The target is homoarginine-6-hydroxylase 2-ODD-C23.2 from Arabidopsis thaliana, and the binder is a helical minibinder of 114 residues.

Target sequence (possibly one domain of the protein): MVIYHRKVVFTYVRAKRFYHFLNIEMVTDFKSLLPVIDISPLLAKCDDFDMAEDAGVVEVVGKLDRACRDVGFFYVIGHGISDDLINKVKEMTHQFFELPYEEKLKIKITPTAGYRGYQRIGVNFTSGKQDMHEAIDCYREFKQGKHGDIGKVLEGPNQWPGNPQEYKDLMEKYIKLCTDLSRNILRGISLALGGSPYEFEGKMLRDPFWVMRIIGYPGVNQENVIGCGAHTDYGLLTLINQDDDKTALQVKNVDGDWIPAIPIPGSFICNIGDMLTILSNGVYQSTLHKVINNSPKYRVCVAFFYETNFEAEVEPLDIFKEKHPRKETSQVAKRVVYGQHLINKVLTTFANLVENS

Starting binder: DERVKRLIEIAEELLKYAEELIKNGDLEEAIKAAEWLLLEVKYLIFLARMLMEQGDLEAARRLLQLATELINLAQEIVDLALKLNPDSEEAKRLLEEVKKLIDRLEQLLEEIKN

Modelled complex:
Amino acid sequence: MVIYHRKVVFTYVRAKRFYHFLNIEMVTDFKSLLPVIDISPLLAKCDDFDMAEDAGVVEVVGKLDRACRDVGFFYVIGHGISDDLINKVKEMTHQFFELPYEEKLKIKITPTAGYRGYQRIGVNFTSGKQDMHEAIDCYREFKQGKHGDIGKVLEGPNQWPGNPQEYKDLMEKYIKLCTDLSRNILRGISLALGGSPYEFEGKMLRDPFWVMRIIGYPGVNQENVIGCGAHTDYGLLTLINQDDDKTALQVKNVDGDWIPAIPIPGSFICNIGDMLTILSNGVYQSTLHKVINNSPKYRVCVAFFYETNFEAEVEPLDIFKEKHPRKETSQVAKRVVYGQHLINKVLTTFANLVENS
Amino acid sequence: DERVKRLIEIAEELLKYAEELIKNGDLEEAIKAAEWLLLEVKYLIFLARMLMEQGDLEAARRLLQLATELINLAQEIVDLALKLNPDSEEAKRLLEEVKKLIDRLEQLLEEIKN
Repeated sequence: MVIYHRKVVFTYVRAKRFYHFLNIEMVTDFKSLLPVIDISPLLAKCDDFDMAEDAGVVEVVGKLDRACRDVGFFYVIGHGISDDLINKVKEMTHQFFELPYEEKLKIKITPTAGYRGYQRIGVNFTSGKQDMHEAIDCYREFKQGKHGDIGKVLEGPNQWPGNPQEYKDLMEKYIKLCTDLSRNILRGISLALGGSPYEFEGKMLRDPFWVMRIIGYPGVNQENVIGCGAHTDYGLLTLINQDDDKTALQVKNVDGDWIPAIPIPGSFICNIGDMLTILSNGVYQSTLHKVINNSPKYRVCVAFFYETNFEAEVEPLDIFKEKHPRKETSQVAKRVVYGQHLINKVLTTFANLVENS
Repeated sequence: DERVKRLIEIAEELLKYAEELIKNGDLEEAIKAAEWLLLEVKYLIFLARMLMEQGDLEAARRLLQLATELINLAQEIVDLALKLNPDSEEAKRLLEEVKKLIDRLEQLLEEIKN
């Protein structure tokens, strides 16, 4: 025991001395490390009957389990979505937000538009603090009447920009790819929790709702401008496509420290949400994160939220209750109806938006 | 055991739903139901393999028989979709998946005999 402890400490001290000799910048990079997960072995086998036994899948599943138990955030590479498409999404979003204000207002969020559309800078608040961003809110479209009276407020088409002209077609293609990618990552997460690949594709989860927030953060000349206040995501999984040359996203780790999520070109940033916390019986915890802007340049972030079915009554899955039983003092997850919560949040957000206009 | 009962109930509900969609001619929703039928087949195959490993061959056989019923219905939906729209990429993809699942089911049923 003493020899083992001293050997580990000796190795650490040698690495630290070498690091100090080189540069203080090496220490900063060491502290900001989020897991980078190449999911290509998972994607190659995610439709195979024997995927759970594939050595490449087992390795990815192990990395997913560690990331989700620890910080709940990770970079995804090897995801198969082209760099061209990822960059076009951001480029066309930049073009839209650069338009005159009156042009952006043509797709302004309204109740008659199903609470879909553009929100101007400064009308959003998180935990009582003003968020310095503008956005387009989009939701999965569904047939009139599908989700009863509760879903009625979100009925209707998304309001896509007409300029750039190809925006709608690009974004609809992108949404399909993000939906498929999220489902396949969730198969890996299901295996990581000890289930079959398909535990997040059961009756209440196999026809997922989705939310997309297309966000623009104005350039700032001050330090520490709040672009988006600290929060957790509500759904299962979030895919973040952000500008490559600007670091503004910060993630709270298990030690309570804020870690910058430095953009990695061609990657998604992926994190777990509150519904996944409930479904996993608390094994994976959704993670506080915020956007703090220090850049004089405009920054775009396109966030895709993979959710449950709209009508889902969300509670811990039986298999995960059995495999991961909770202690008596653990907070018991309350049964949650996803669609009711979403609508309440949409209505509250819009009421606040009107009050602060 | 309770999971097996729940799976059987879900599969039977999905089978009835898909049969209603075919009867009503709602082909777009029927194709979506075929996708969900194939998802249930994959899950049934996963559970049947675990039961075979545990030596419960009778339960495994029942799950594989249910999976066979679901895949046959899914194949009917896919064949109809291709008859009505031969250029449907979703129906073509599902047809390939159906063929792979049939081969896997036949393999597992033969393994139970031995």

The site centres on a target loop running from G195 to D207, which offers a nonpolar patch at P197 and Y198 and positive charges at K203 and R206. Target F49, with its acidic neighbours D50 and E53, adds a second patch, and the target helix carrying D318 adds a third. From here on, target residues are labelled as such, and all others are the binder's.

Nobody has measured binding here: all structures and outcomes are computed predictions. Each mutant is built on the best design so far, which I'll call the parent.

## Mutant 1: I10L, Y17E

Both positions are in helix 1, where I10 grazes target R206 and Y17 has no lasting contact. We'd expect this mutant to bind more weakly than the parent. L10 rests against target K203, while E17 finds no partner. These contacts don't explain the drop, and the pair is discarded.

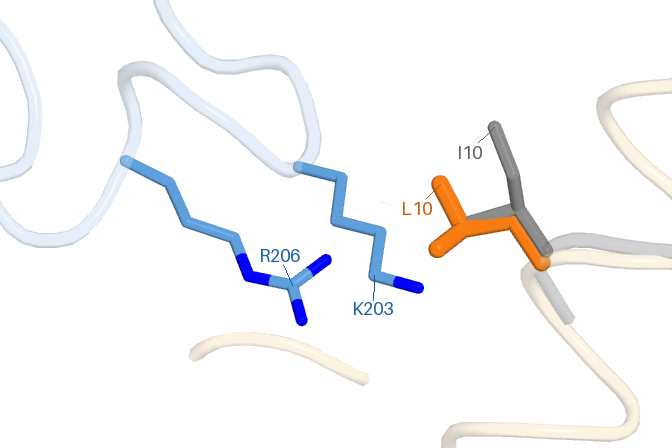
I10L near target K203 and R206, with the old side chain in gray, the new one in orange and target residues in blue. Each close-up shows one of several predicted models, with close polar atoms joined by dashes; the discussion ignores those that don't recur across predictions.

## Mutant 2: I10R, Y17E, L47A

The same two positions change along with L47, a helix 2 residue that doesn't engage the target. Judged against the parent, the predicted hold is slightly looser. E17 forms salt bridges with target K203 and R206, and R6 gains one with target E322, but R10 and A47 make no stable contact. Extra ion pairs evidently don't guarantee a gain, and the parent stays.

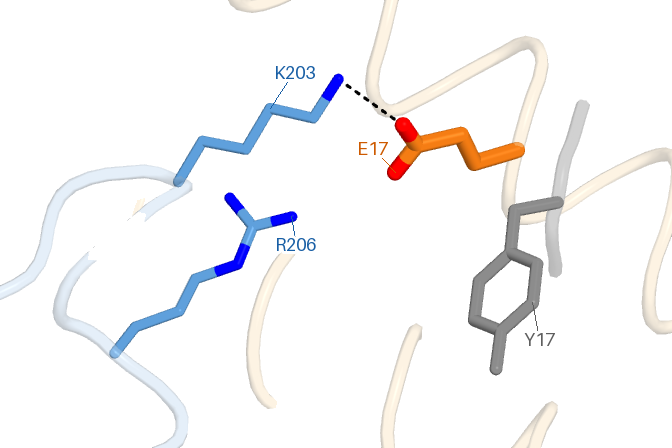
Y17E with target K203 and R206.

## Mutant 3: E29S, F46Y

In helix 2, E29 brushes target K143 and F46 lies on target S196 and P197. Engineered into the parent, these substitutions probably loosen modelled binding, so neither is kept. S29 and Y46 have the same partners as before, while R3 picks up target I319 and L101 loses target F49. The added hydroxyl may be costly to bury, but F46Y isn't tested alone.

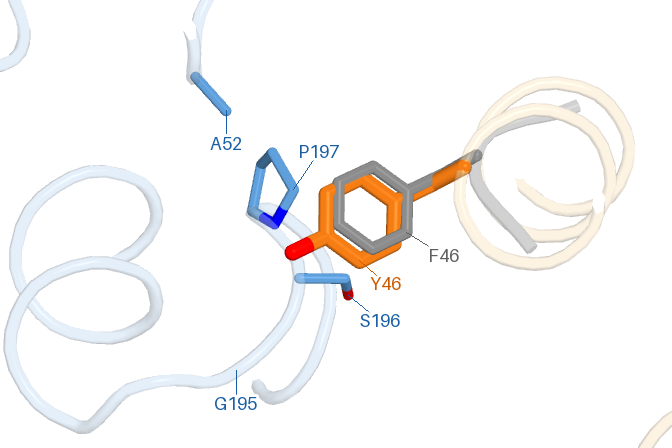
F46Y with target A52, G195, S196 and P197.

## Mutant 4: Y17E, L47Y, L101A

Y17 and L47 have no regular partners, whereas L101 in helix 4 sits against target F49. Relative to the parent, predicted binding improves greatly, and all three substitutions carry forward.

Y47 lies against target S196 and hydrogen-bonds to target E199, and E17 pairs with target K203. A101 still touches target F49, now joined by I45. Tyrosine plausibly helps by offering a ring for packing and a hydroxyl for the carboxylate, which leucine cannot hydrogen-bond to. Y17E also appears in two discarded mutants, so I suspect the other two substitutions matter more, though neither is isolated.

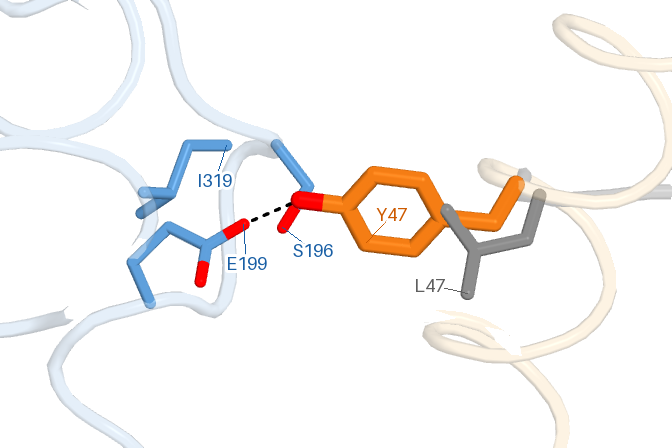
L47Y with target S196, E199 and I319.

## Mutant 5: R3Y, L14W, Y43L, F46T

In helix 1, R3 touches target I319 and pairs with target E322, while L14 skims target R206. In helix 2, Y43 covers target Y198 and hydrogen-bonds to target E199, and F46 covers target S196 and P197. I'd call this set a heavy loser for predicted binding, and it is dropped.

Y3 trades the salt bridge for packing, and W14 leans on target R206. L43 hardly reaches the loop, T46 loses target P197, and L39 comes off target Y198 and E201. Removing two aromatic rings from the central patch is the likeliest cause, although the helix 1 changes could contribute.

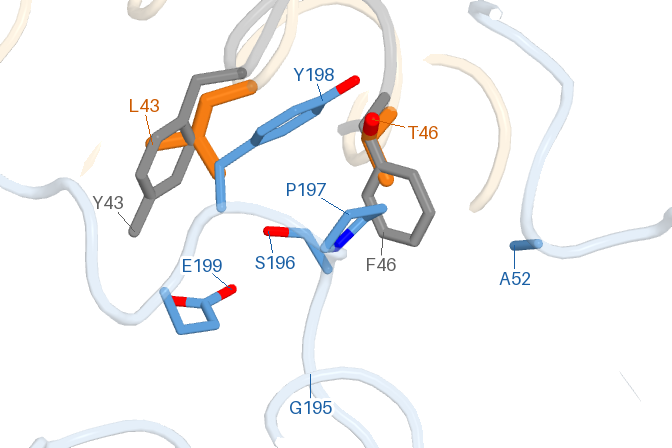
F46T and Y43L with target A52 and the target loop from G195 to E199.

## Mutant 6: I10F, Y47L, A101L

Here I10 has no consistent contact, Y47 engages target S196 and E199, and A101 touches target F49. The mutant's computed affinity falls sharply, so the parent stands. F10 settles on target K203 and R206, but L47 loses its hold on the loop, L101 only grazes target F49, and E17 loses its salt bridge. This supports the value of Y47, A101 or both, with the caveat that F10 may do harm of its own.

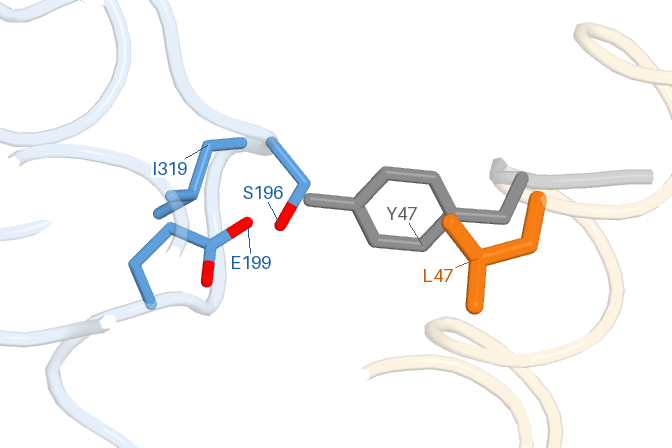
Y47L with target S196, E199 and I319.

## Mutant 7: I10A, A30L, E35D, E40D

Neither I10 nor the three helix 2 residues holds a contact in the parent. For this mutant we'd expect stronger binding, and it becomes the new parent. Only D40 engages directly, through a salt bridge with target R206. L39 also gains packing on that arginine, while E17 lets go of target K203. The shorter acid may place its charge better, perhaps helped by the room A10 leaves, but the four substitutions can't be separated.

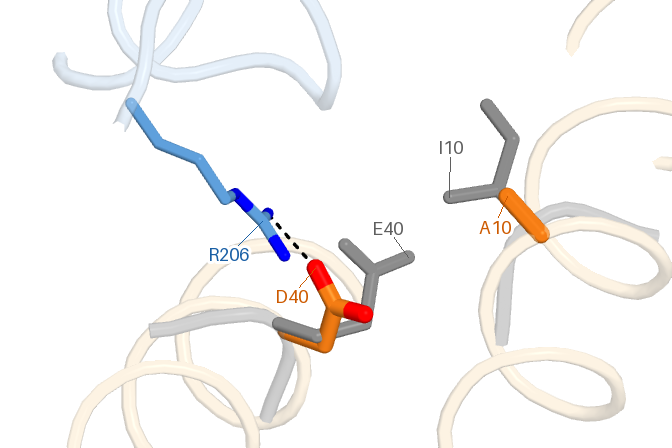
E40D and I10A with target R206.

## Mutant 8: L39I

L39 in helix 2 contacts target Y198, E201 and R206. The mutant's modelled hold is neither firmer nor looser, so the parent is retained. I39 keeps the first two contacts, and L14 takes up packing on target R206. Either aliphatic shape seems to serve.

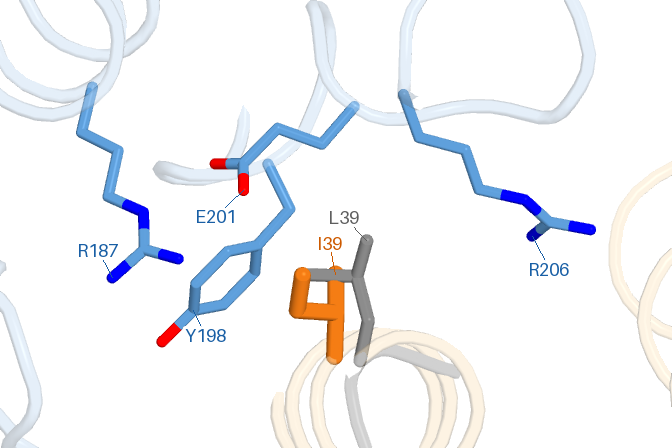
L39I with target R187, Y198, E201 and R206.

## Mutant 9: A10R, I45F

A10 is clear of the target, and I45 in helix 2 rests on target F49. Built into the parent, the pair is predicted to preserve binding, and it isn't adopted. R10 hydrogen-bonds to the backbone of target E201 and touches target G202, but sits near the positive target R206. F45 stays on target F49, while A101 loses that contact and R49 loses its bridge to target D50. Gains and losses may cancel.

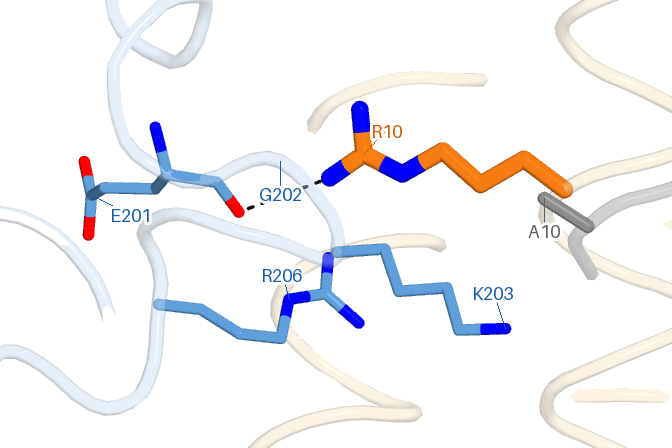
A10R with target E201, G202, K203 and R206.

## Mutant 10: A10M

The noncontacting A10 now changes alone. Relative to the parent, expected binding is essentially unchanged. Methionine finds no stable partner either, suggesting that nonpolar length alone adds little here, and alanine stays.

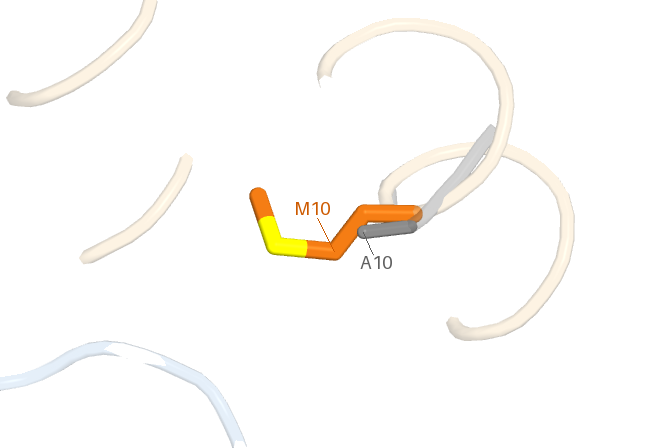
A10M, with no target residue close enough to draw.

## Mutant 11: E2P

E2 sits at the start of helix 1, off the interface. I'd call E2P neutral for predicted binding, and the parent stays. P2 makes no contact either. Proline is often tolerated in a helix's first turn, where its missing amide hydrogen isn't needed.

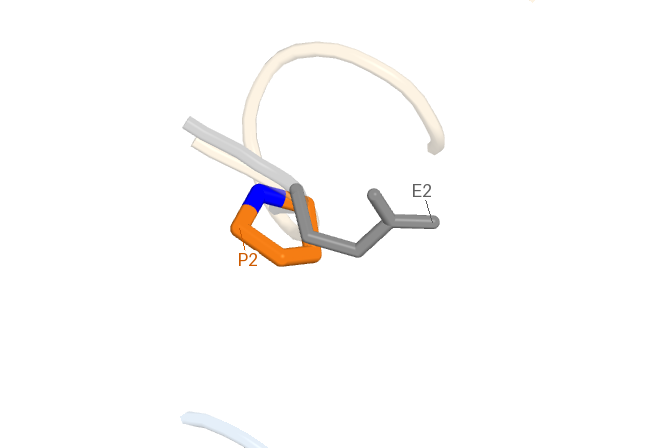
E2P, with no target residue within drawing range.

## Mutant 12: E2P, V4L, E12R, L39I

The three helix 1 residues have no target partners, while L39 touches target Y198, E201 and R206. Computed affinity increases slightly, making this the new parent. Of the new residues only I39 makes contact, with target E201. Elsewhere, D26 pairs with target K143 and W36 hydrogen-bonds to the backbone of target R206. Since E2P and L39I are each neutral alone, the gain may come indirectly from V4L, E12R or the combination.

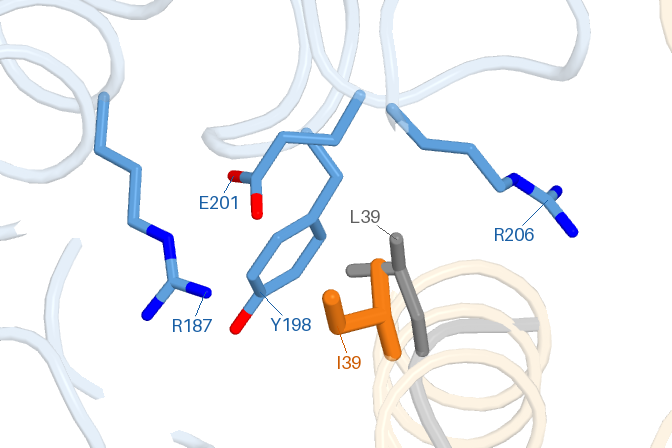
L39I beside target R187, Y198, E201 and R206.

## Mutant 13: L14I

L14 lies against target R206 in this parent. We'd expect the mutant to bind on par with it, so leucine stays. I14 only skims the arginine and Y43 loses target S196 and E199, while R6 and E17 gain salt bridges that may compensate.

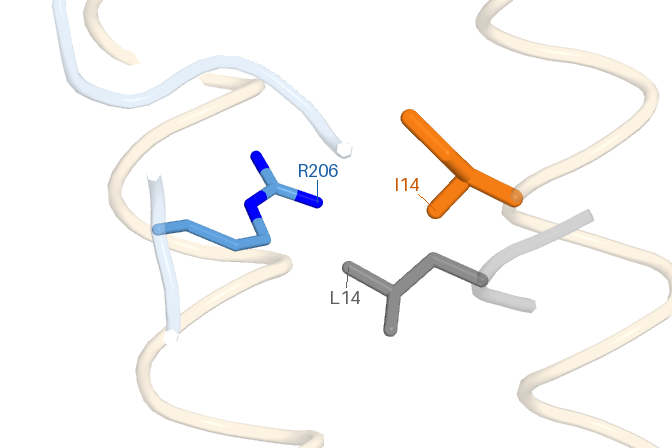
L14I with target R206.

## Mutant 14: D1S

D1 is the N-terminal residue and has no persistent contact. Against the parent, the predicted hold is about the same, and the substitution isn't kept. S1 is also free of the target. E17 replaces D40 as the partner of target R206, hinting that either acid can fill that role.

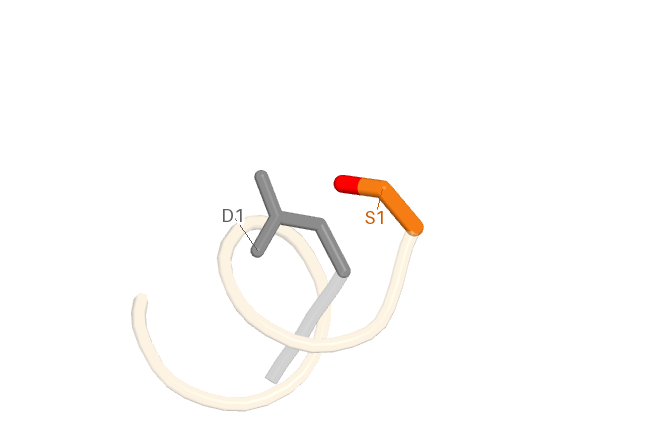
D1S, with no target residue near enough to show.

## Mutant 15: A10R, L80A

Neither A10 nor L80, in helix 3, engages the target. Introduced together, the substitutions leave modelled binding about where it was, and the parent remains. A80 makes no contact, and R10 approaches the like charge of target R206 without any backbone hydrogen bond. Salt bridges come and go elsewhere, apparently to little net effect.

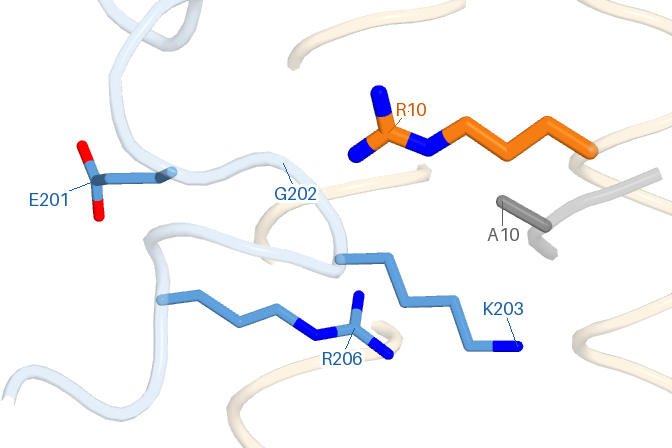
A10R beside target E201, G202, K203 and R206.

## Mutant 16: D1S, A10R

D1 and A10 both lack target partners in the parent. Predicted binding improves slightly, and both substitutions are kept. S1 stays free, while R10 hydrogen-bonds to the backbone of target Y198 and E201 and lies on target G202, still near target R206. R6 adds contacts with target D318 and E322, though Y43 loses its hydrogen bond.

Arginine is a good donor to backbone carbonyls, which may offset the repulsion here. Its earlier appearances bring no gain, so any benefit seems to depend on context.

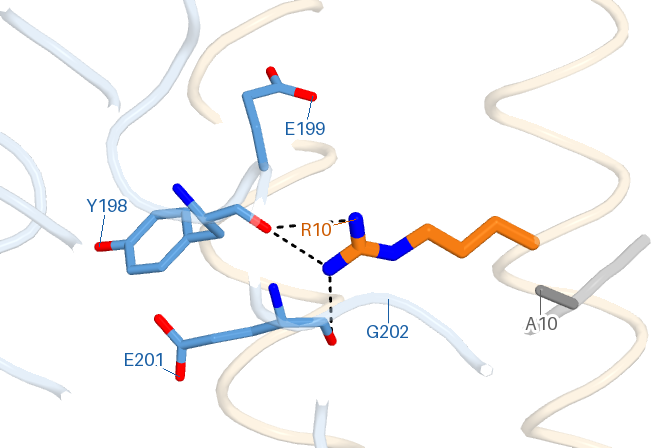
A10R with target Y198, E199, E201 and G202.

## The resulting design and its lessons

Mutant 16 is the best overall, with a confidently modelled interface and far better predicted binding than the start. It carries D1S, E2P, V4L, I10R, E12R, Y17E, A30L, E35D, L39I, E40D, L47Y and L101A.

Final binder: SPRLKRLIERARELLKEAEELIKNGDLEELIKAADWLLIDVKYLIFYARMLMEQGDLEAARRLLQLATELINLAQEIVDLALKLNPDSEEAKRLLEEVKKAIDRLEQLLEEIKN

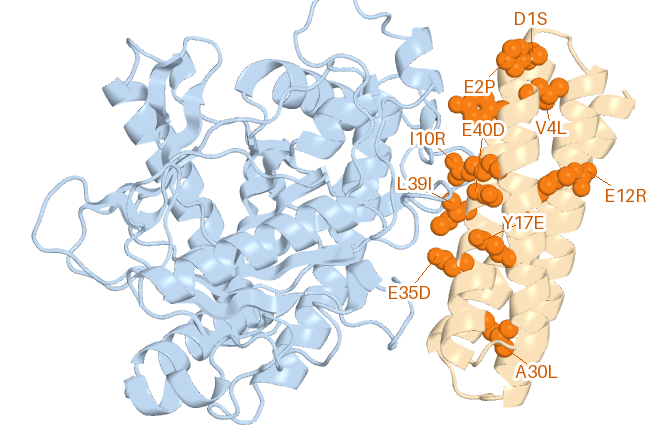
The whole final complex, with the target in pale blue, the binder in pale orange and side chains that differ from the start as orange spheres.

The predictions favor an aromatic face on helix 2 along the target loop: W36 on target R206 and D207, Y43 on target Y198, F46 on target P197, and Y47 hydrogen-bonded to target E199. Position 39 takes leucine or isoleucine. Around target F49, they favor K42, I45, R104 and a small residue at 101.

They also favor complementary charge around this core: acids at 17 and 40 for target R206, R49 and R104 for target D50, and R3 and R6 for the target helix bearing D318 and E322. Position 10 accepts alanine, methionine or, in a suitable background, arginine.

The cautions all come from combined substitutions. Avoid replacing the rings at 43, 46 and 47 with smaller side chains, be wary of leucine or phenylalanine at 10, and don't assume that one more exposed salt bridge will strengthen predicted binding.